# Mutating a minibinder against dephospho-CoA kinase

Our target was dephospho-CoA kinase from Armatimonadota.

Target sequence: MMVVGLTGGLATGKSLVAEAFRRRGAAVLSADQIAREITAAGSPAVRRIAEELGEEFVRPDGSLDRSAVGEYVFRNEDARKRLEAIVHPPVLERLQQEIERYRNLPGGPEVLVVEVPLLYEVGIADWFDKVVVVAAPEEVQVARVMARDRVSEEEARRRVRAQMPLALKVQRADAVIRNEGTPEELEEAVERTLESLTRGGGESAARASRADKCAGACT

Starting binder: SSLSARLFGYVMFNFLGSEEAANDFLKFLEEERKEAEDDGDDEEVKFIDEAMSMISEALDSLSQ

Backbone model:
């Protein structure tokens, strides 16, 4: 089984690409969905937030007041570090466990795609046999942010440019899917990429070795 | 610097859990950005811009 990390830039269409991979027989994991599960009502993470940040952040139904936590940790750098230490390691651990579960699954998929929007920023590129970056022209990103977020062109451009430069992600990627044409062109690009990944035989010994080395150190 | 802002944005991106929560927090950050800009605090403005960018990515994955 090949494990593919899927990432990109703001509004490049990562979820569209992930779904196109799924339609072609790949399994798909979402790091975002795992994070939402880790912080669900009644979870160990919610109890730790109540204990380490404050009981006022837990609602009567056991759910988090997520906006109140956000405002608090925005103003308090030490609280930000504590919140990250509560949330980030369990997300990474669960993600790694799911990858290993698929690796050991009899009759499992030939390709597992793991969607990780901040893949390079969190330093887990070495967990994957291949990294695929979804790219789009800056003007396409800006237009999509304007439409979705209902913000000015100036604001949208600030958000696009505030991330790690997409060109650097493209440079580091094993494959790039350019979402700049028709939906049919995107589907064809995904199909070509999937064929390339499965014909190539894919796994890098160096990537597997680094992933093993980083797993304990990243927590 | 930008690693701290990205880490904060990543934590909030994973933590907010709904489109409504993400939009509410973005509104909070917009007000904080305006205050930082009025104060001439360019480092705080940059921190906020990076965080808002990361949280904006959550809207793609949270929209149905």
């Amino acid at each position: 089984m090949m494990v593919v990390g899927l990432t990109g830039g703001l509004a490049t269409g990562k979820s569209l690409v992930a779904e196109a991979f799924r339609r072609r027989g790949a399994a798909v994991l979402s790091a975002d969905q795992i994070a939402r599960e880790i912080t669900a009502a009644g979870s160990p993470a919610v109890r730790r937030i109540a204990e380490e940040l404050g009981e006022e952040f837990v609602r009567p139904d056991g759910s988090l007041d997520r906006s109140a936590v956000g405002e608090y940790v925005f103003r308090n750098e030490d609280a930000r570090k504590r919140l990250e230490a509560i949330v980030h390691p369990p997300v990474l651990e669960r993600l790694q466990q799911e990858i290993e579960r698929y690796r050991n699954l009899p009759g499992g998929p030939e390709v597992l795609v793991v969607e990780v929007p901040l893949l390079y920023e969190v330093g887990i590129a070495d967990w994957f046999d291949k990294v695929v970056v979804v790219a789009a022209p800056e003007e396409v990103q800006v237009a999509r942010v304007m439409a979705r977020d209902r913000v000015s062109e100036e604001e949208a451009r600030r958000r696009v440019r505030a991330q790690m430069p997409l060109a650097l992600k493209v440079q580091r990627a094993d494959a790039v899917i350019r979402n700049e044409g028709t939906p049919e062109e995107l589907e064809e690009a995904v199909e070509r990429t999937l064929e390339s990944l499965t014909r190539g035989g894919g796994e890098s010994a160096a990537r597997a070795s680094r992933a093993d080395k980083c797993a304990g150190a990243c927590t | 610097s930008s690693l701290s802002a990205r880490l904060f944005g990543y934590v909030m991106f994973n933590f907010l859990g709904s489109e409504e929560a993400a939009n509410d927090f973005l509104k909070f950050l917009e007000e904080e950005r305006k205050e930082a800009e009025d104060d001439g605090d360019d480092e705080e403005v940059k921190f906020i811009d990076e965080a808002m960018s990361m949280i904006s990515e959550a809207l793609d994955s949270l929209s149905q």

Every structure and binding outcome here was predicted by computation, and none was measured.

## Round 1

Incorporating F47->S was predicted to leave affinity about the same. In binder helix 3, F47 had rested against target F74 and R80, while serine made no lasting contact. The starting design remained the reference, our best so far and the base for further mutations.

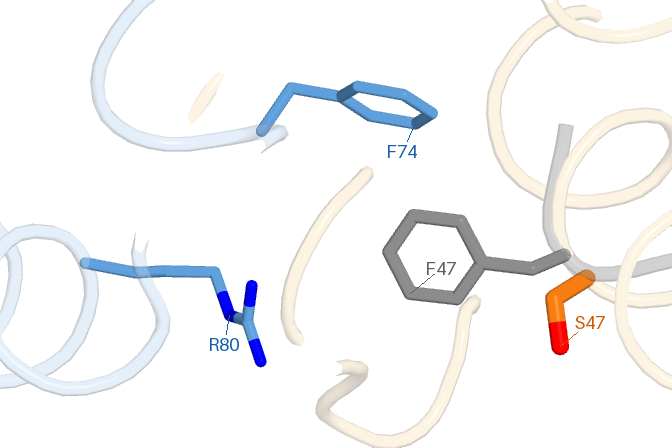
F47->S beside target F74 and R80, with the old side chain gray, the new one orange and target residues blue. In every panel, a dashed line is a polar contact in that particular model; the description keeps to bonds found in a majority of the models.

## Round 2

What L7->A + Y10->F + E44->Q + I48->V did to predicted binding was essentially nothing. In binder helix 1, A7 only grazed target E84, while the ring at position 10 added target H88 and V122 to its L118 contact. Binder V48 still met target F74. Gains and losses may have cancelled.

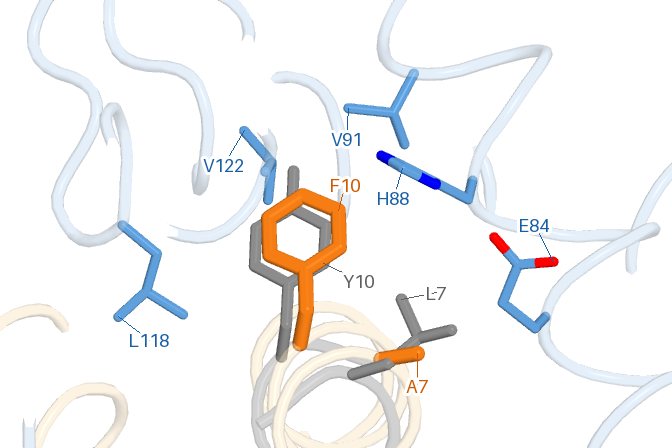
Y10->F and L7->A near target E84, H88, L118 and V122.

## Round 3

In the F47->M variant, predicted recognition of the target roughly equalled the reference's. Methionine kept target F74 but gave up R80, so again the aromatic ring seemed dispensable in this design.

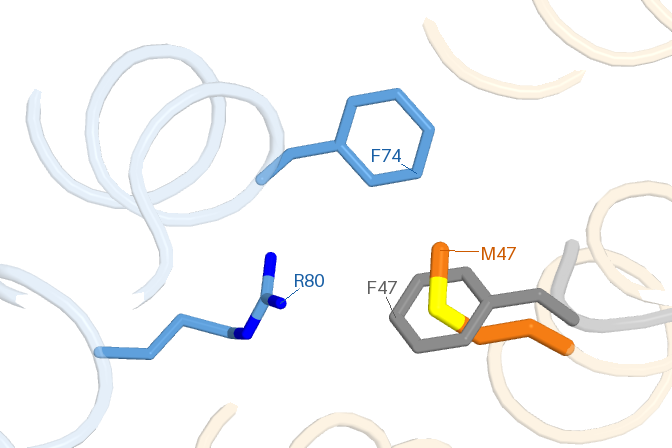
F47->M beside target F74 and R80.

## Round 4

For modelled binding, L16->E + F28->K was neutral. In binder helix 2, K28 traded packing against target E71, F74 and R75 for a salt bridge to E71. Binder E16 still touched target R66, but sat near the target's similarly negative D65. The binder shifted, and its F8 lost its packing.

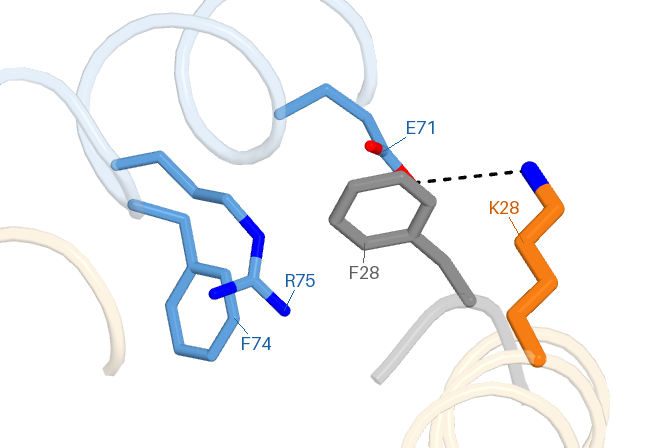
F28->K beside target E71, F74 and R75.

## Round 5

Relative to the reference, L16->Y made the predicted interaction neither stronger nor weaker. At the end of binder helix 1, leucine had leaned on target R66. Tyrosine, for all its size, only brushed it.

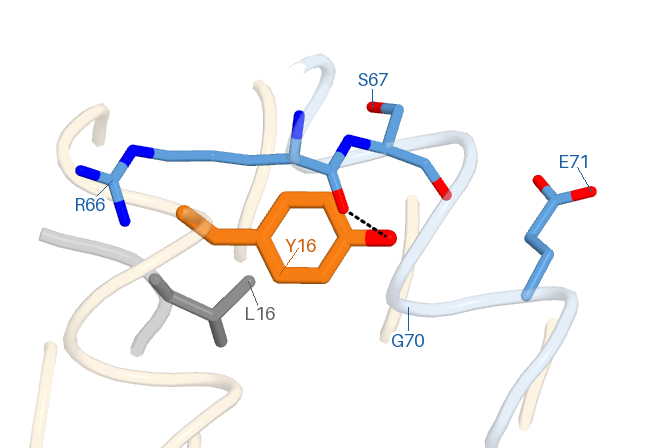
L16->Y near target R66, S67, G70 and E71.

## Round 6

The F47->Y + E57->Q variant, built from the reference, was predicted to bind about equally well. Binder Y47 kept target F74 and hydrogen-bonded to R80. Binder Q57 lost the salt bridge to target K14 but bonded to the target backbone at P117. Meanwhile, binder D60 paired with that lysine, perhaps compensating.

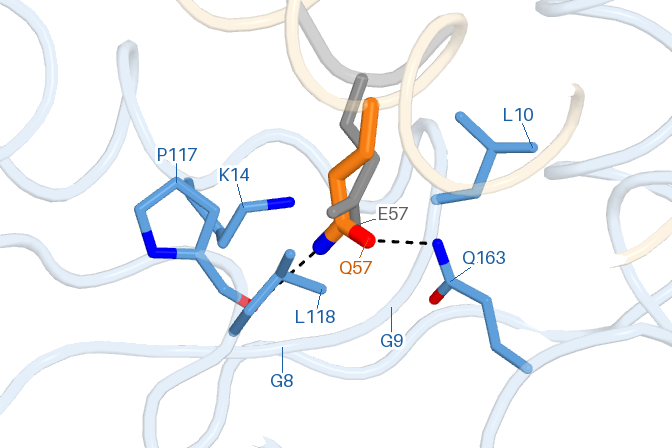
E57->Q near target L10, K14, P117 and Q163.

## Round 7

Incorporating Y10->F + F25->N + R33->V + F47->K left expected affinity about unchanged. All four new side chains touched the target faintly at most. Elsewhere, binder D24 gained a hydrogen bond to target S67, and binder E37 a salt bridge to target R158, possibly offsetting the lost packing.

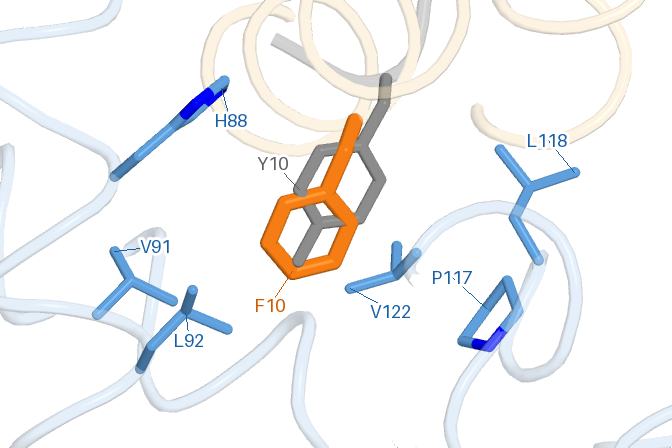
Y10->F with target H88, V91, L118 and V122.

## Round 8

What E32->D + S53->A did to predicted binding was reduce it. Without a hydroxyl, binder position 53 lost its hydrogen bonds to target Q163 and the R159 backbone. The shorter binder D32 kept the salt bridge to target R75 but no longer packed against F74. Either loss could have mattered, and the starting design stayed the reference.

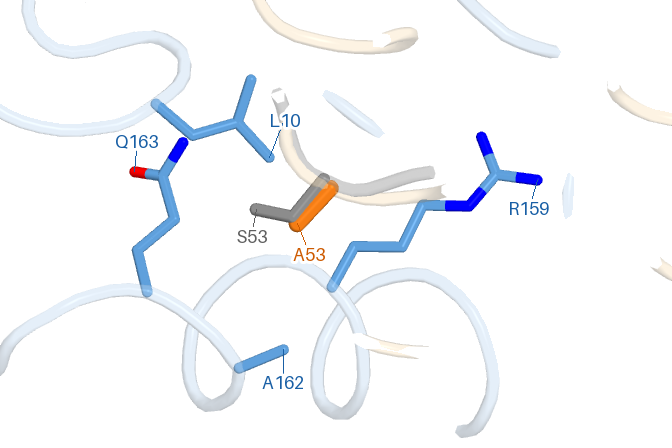
S53->A near target R159, A162 and Q163.

## Round 9

In the I48->M variant, computed recognition about matched the reference's. Methionine met target F74, as isoleucine had. The binder moved, however, and its F15 lost packing with target R66 and V69. The longer side chain brought no evident advantage.

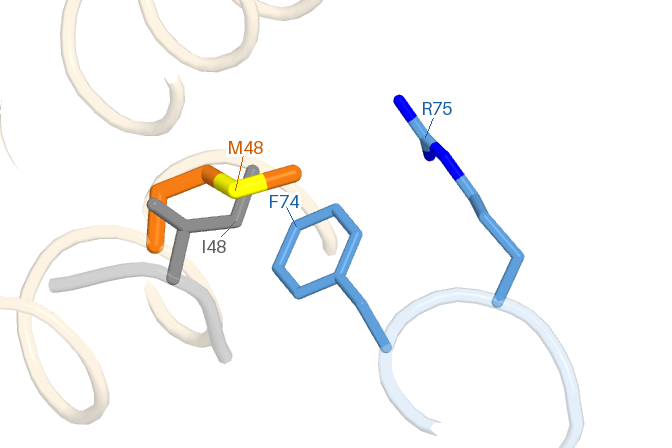
I48->M beside target F74 and R75.

## Round 10

For predicted binding, G17->S + E50->Y was beneficial, and this variant became the reference. Binder E50 had touched target A162, whereas tyrosine lay against Q163. In a binder loop, S17 just grazed target R66. These modest changes didn't clearly explain the gain, and neither mutation was tested alone.

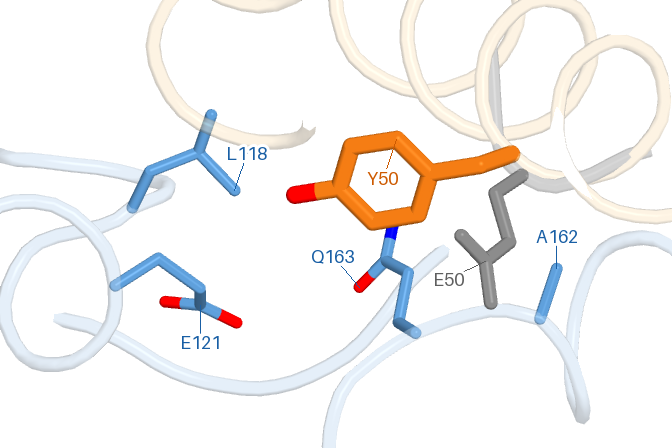
E50->Y near target L118, E121, A162 and Q163.

## Round 11

Relative to that new reference, R6->Y + Y10->F + V11->I + Y50->M made the predicted interaction stronger, and all four mutations were carried forward.

Here binder helix 1 changed partners. Its R6 had paired with target E77, but close to the positive R80. Tyrosine instead packed against target L118, E121 and Q163, and hydrogen-bonded to the backbone of A162 and M164. Binder position 10 moved from target G70, V73 and F74 to A31, D32, A35 and V91. Binder I11 reached target L83, E84 and V87, where valine had lacked a stable partner, and binder M50 met target A162.

Better nonpolar packing along the helix plausibly helped, but we couldn't credit any one mutation. Remember that Y10->F had also appeared in two neutral variants.

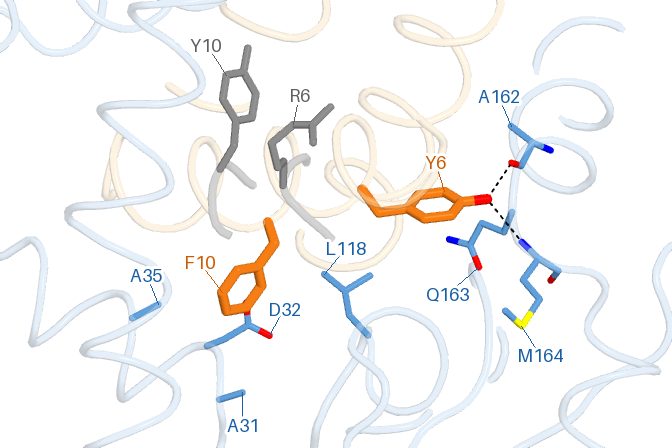
Y10->F and R6->Y, with the old binder laid onto the new pose, near target A31, D32, A35, L118, A162, Q163 and M164.

## Round 12

The A58->G variant, built from the reference, was predicted to be the stronger binder and took its place. Neither residue at this helix 3 position held a contact with the target, so the contacts offered no explanation. A subtle adjustment of the helix was one possibility.

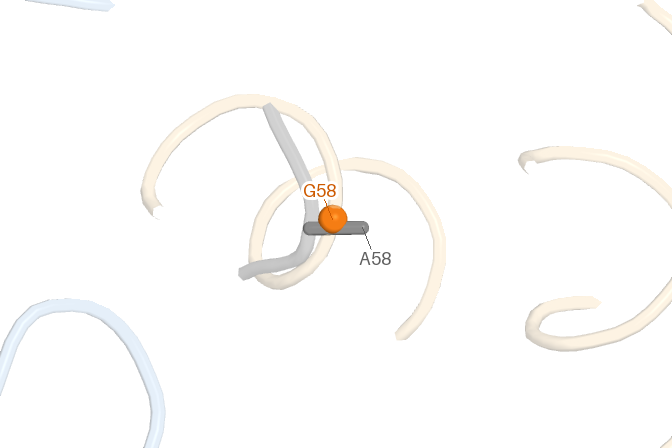
A58->G, with no target residue close enough to draw.

## Round 13

Incorporating N14->S + S17->I was predicted to reduce affinity sharply. Binder N14 had hydrogen-bonded to target D32 and R36, and through its backbone to T39. The shorter serine kept only packing with target A35. Binder position 17 made no lasting contact before or after, so the lost polar network was the likelier cause.

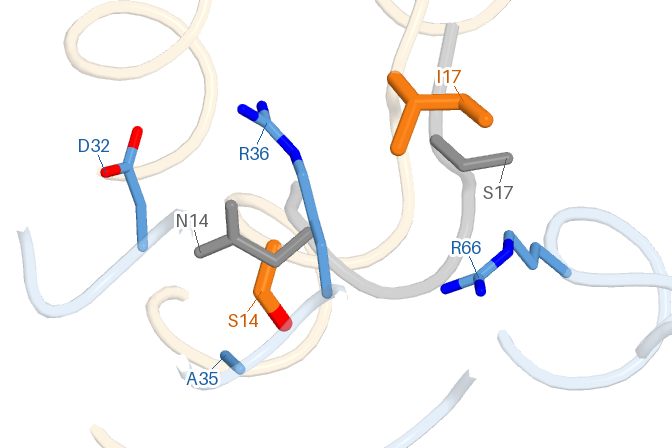
N14->S and S17->I with target D32, A35, R36 and R66.

## Round 14

What F8->I + Q64->M did to modelled binding was weaken it greatly. Binder F8 had spanned target V73, F74 and R80, and isoleucine lost the aromatic partner, F74. At the binder's tail, methionine kept target S15 but lost glutamine's hydrogen bond to the target's L16 backbone. Both losses may have contributed.

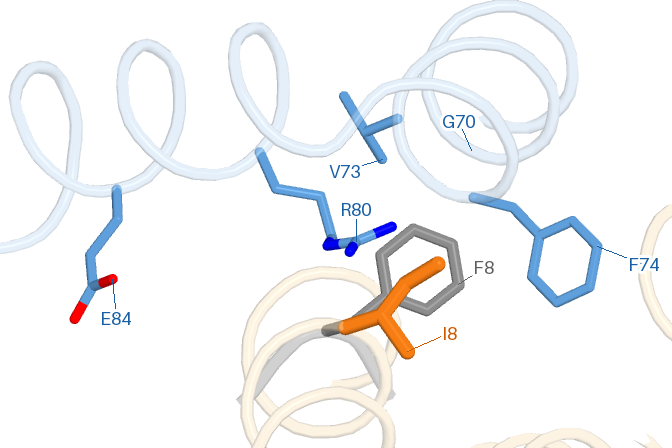
F8->I beside target V73, F74 and R80.

## Round 15

In the F47->M + E57->Q variant, predicted recognition was poorer than in the reference. Binder M47 lost target F74, while binder Q57 kept its hydrogen bond to target Q163 but lost the K14 salt bridge.

Why had both been tolerated earlier? In round 3, methionine still reached target F74, and in round 6, binder D60 took over the salt bridge. Neither happened here, which may explain the difference.

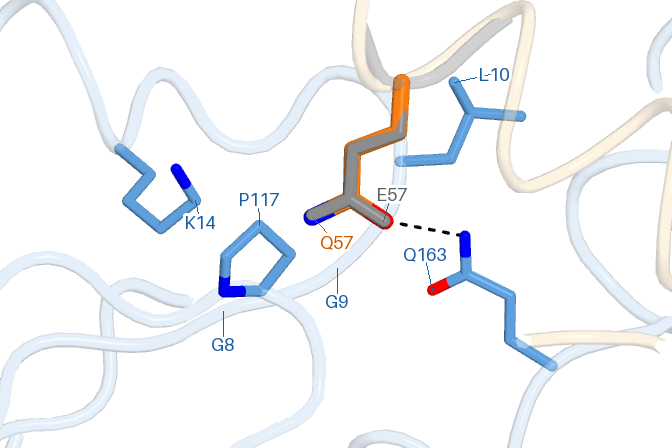
E57->Q near target L10, K14, P117 and Q163.

## Round 16

For predicted binding, L59->G was strongly detrimental. Binder L59 had no persistent target contact, and glycine only skimmed target R148. Farther away, binder N14 lost its hold on target D32. Leucine may have supported the binder's own fold, since glycine's flexibility had been acceptable next door at position 58.

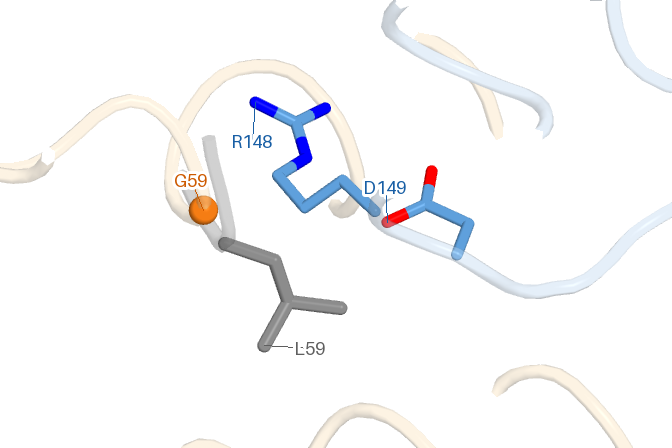
L59->G near target R148 and D149.

## Round 17

Relative to the reference, E19->D + F25->K + E32->K + E44->M made the predicted interaction far weaker. Binder position 25 lost its packing against target G70 and E71, and binder K32 put a positive charge beside target R75, where a salt bridge had been. Binder M44 gained packing with target F74, while binder D19 stayed out of contact. Charge reversal was a plausible culprit, though never isolated.

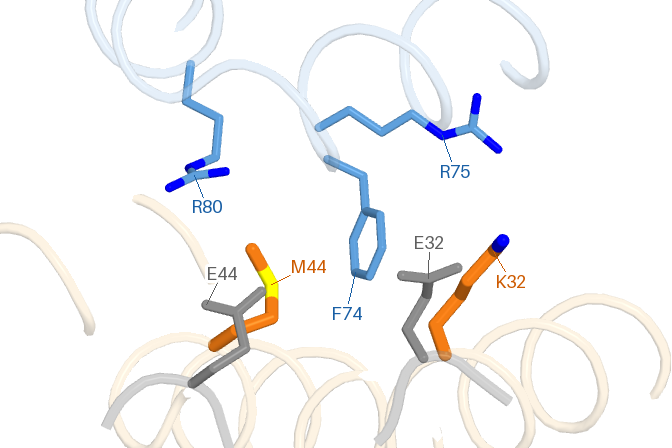
E32->K and E44->M near target F74, R75 and R80.

## The overall best and its lessons

The best design came from round 12 and was predicted to bind far better than the start. It carried R6->Y + Y10->F + V11->I + G17->S + E50->M + A58->G.

Final binder: SSLSAYLFGFIMFNFLSSEEAANDFLKFLEEERKEAEDDGDDEEVKFIDMAMSMISEGLDSLSQ

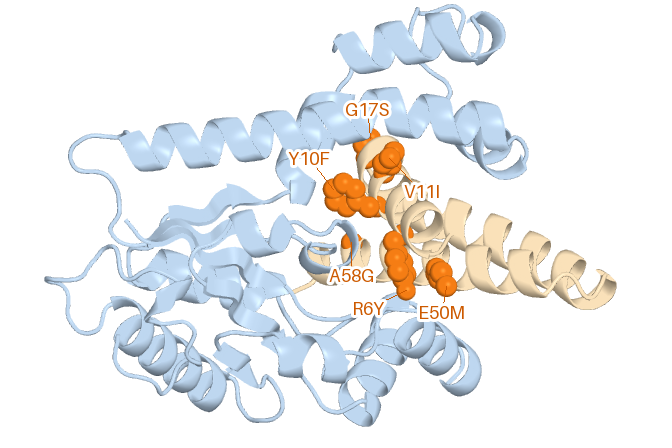
The final complex, with the target pale blue, the binder pale orange and side chains that differ from the start as orange spheres.

So what did this target want? On binder helix 1, the predictions favored a group of large side chains: Y6 for packing and hydrogen bonds to the target backbone, aromatic F10 against target A31 and A35, and nonpolar I11 against target L83 and V87. They also favored keeping the binder's N14 amide between target D32 and R36. Binder F15 packed broadly, though it was never mutated.

Around target F74, the favored design placed nonpolar binder residues F8, F28, L29, F47 and I48, with the binder's acidic E32 facing target R75. Positions 28, 47 and 48 tolerated substitutions in the starting design. On binder helix 3, the predictions favored the S53 hydroxyl near target R159 and Q163, acidic E57 opposite target K14, and glycine at 58.

The predictions argued against glycine at binder position 59. With less certainty, because the mutations came in groups, they also disfavored a positive charge at 32, a shorter side chain at 14, and losing the ring at 8 or the amide at 64. Finally, they cautioned against assuming that a mutation tolerated in one design would stay harmless in the next.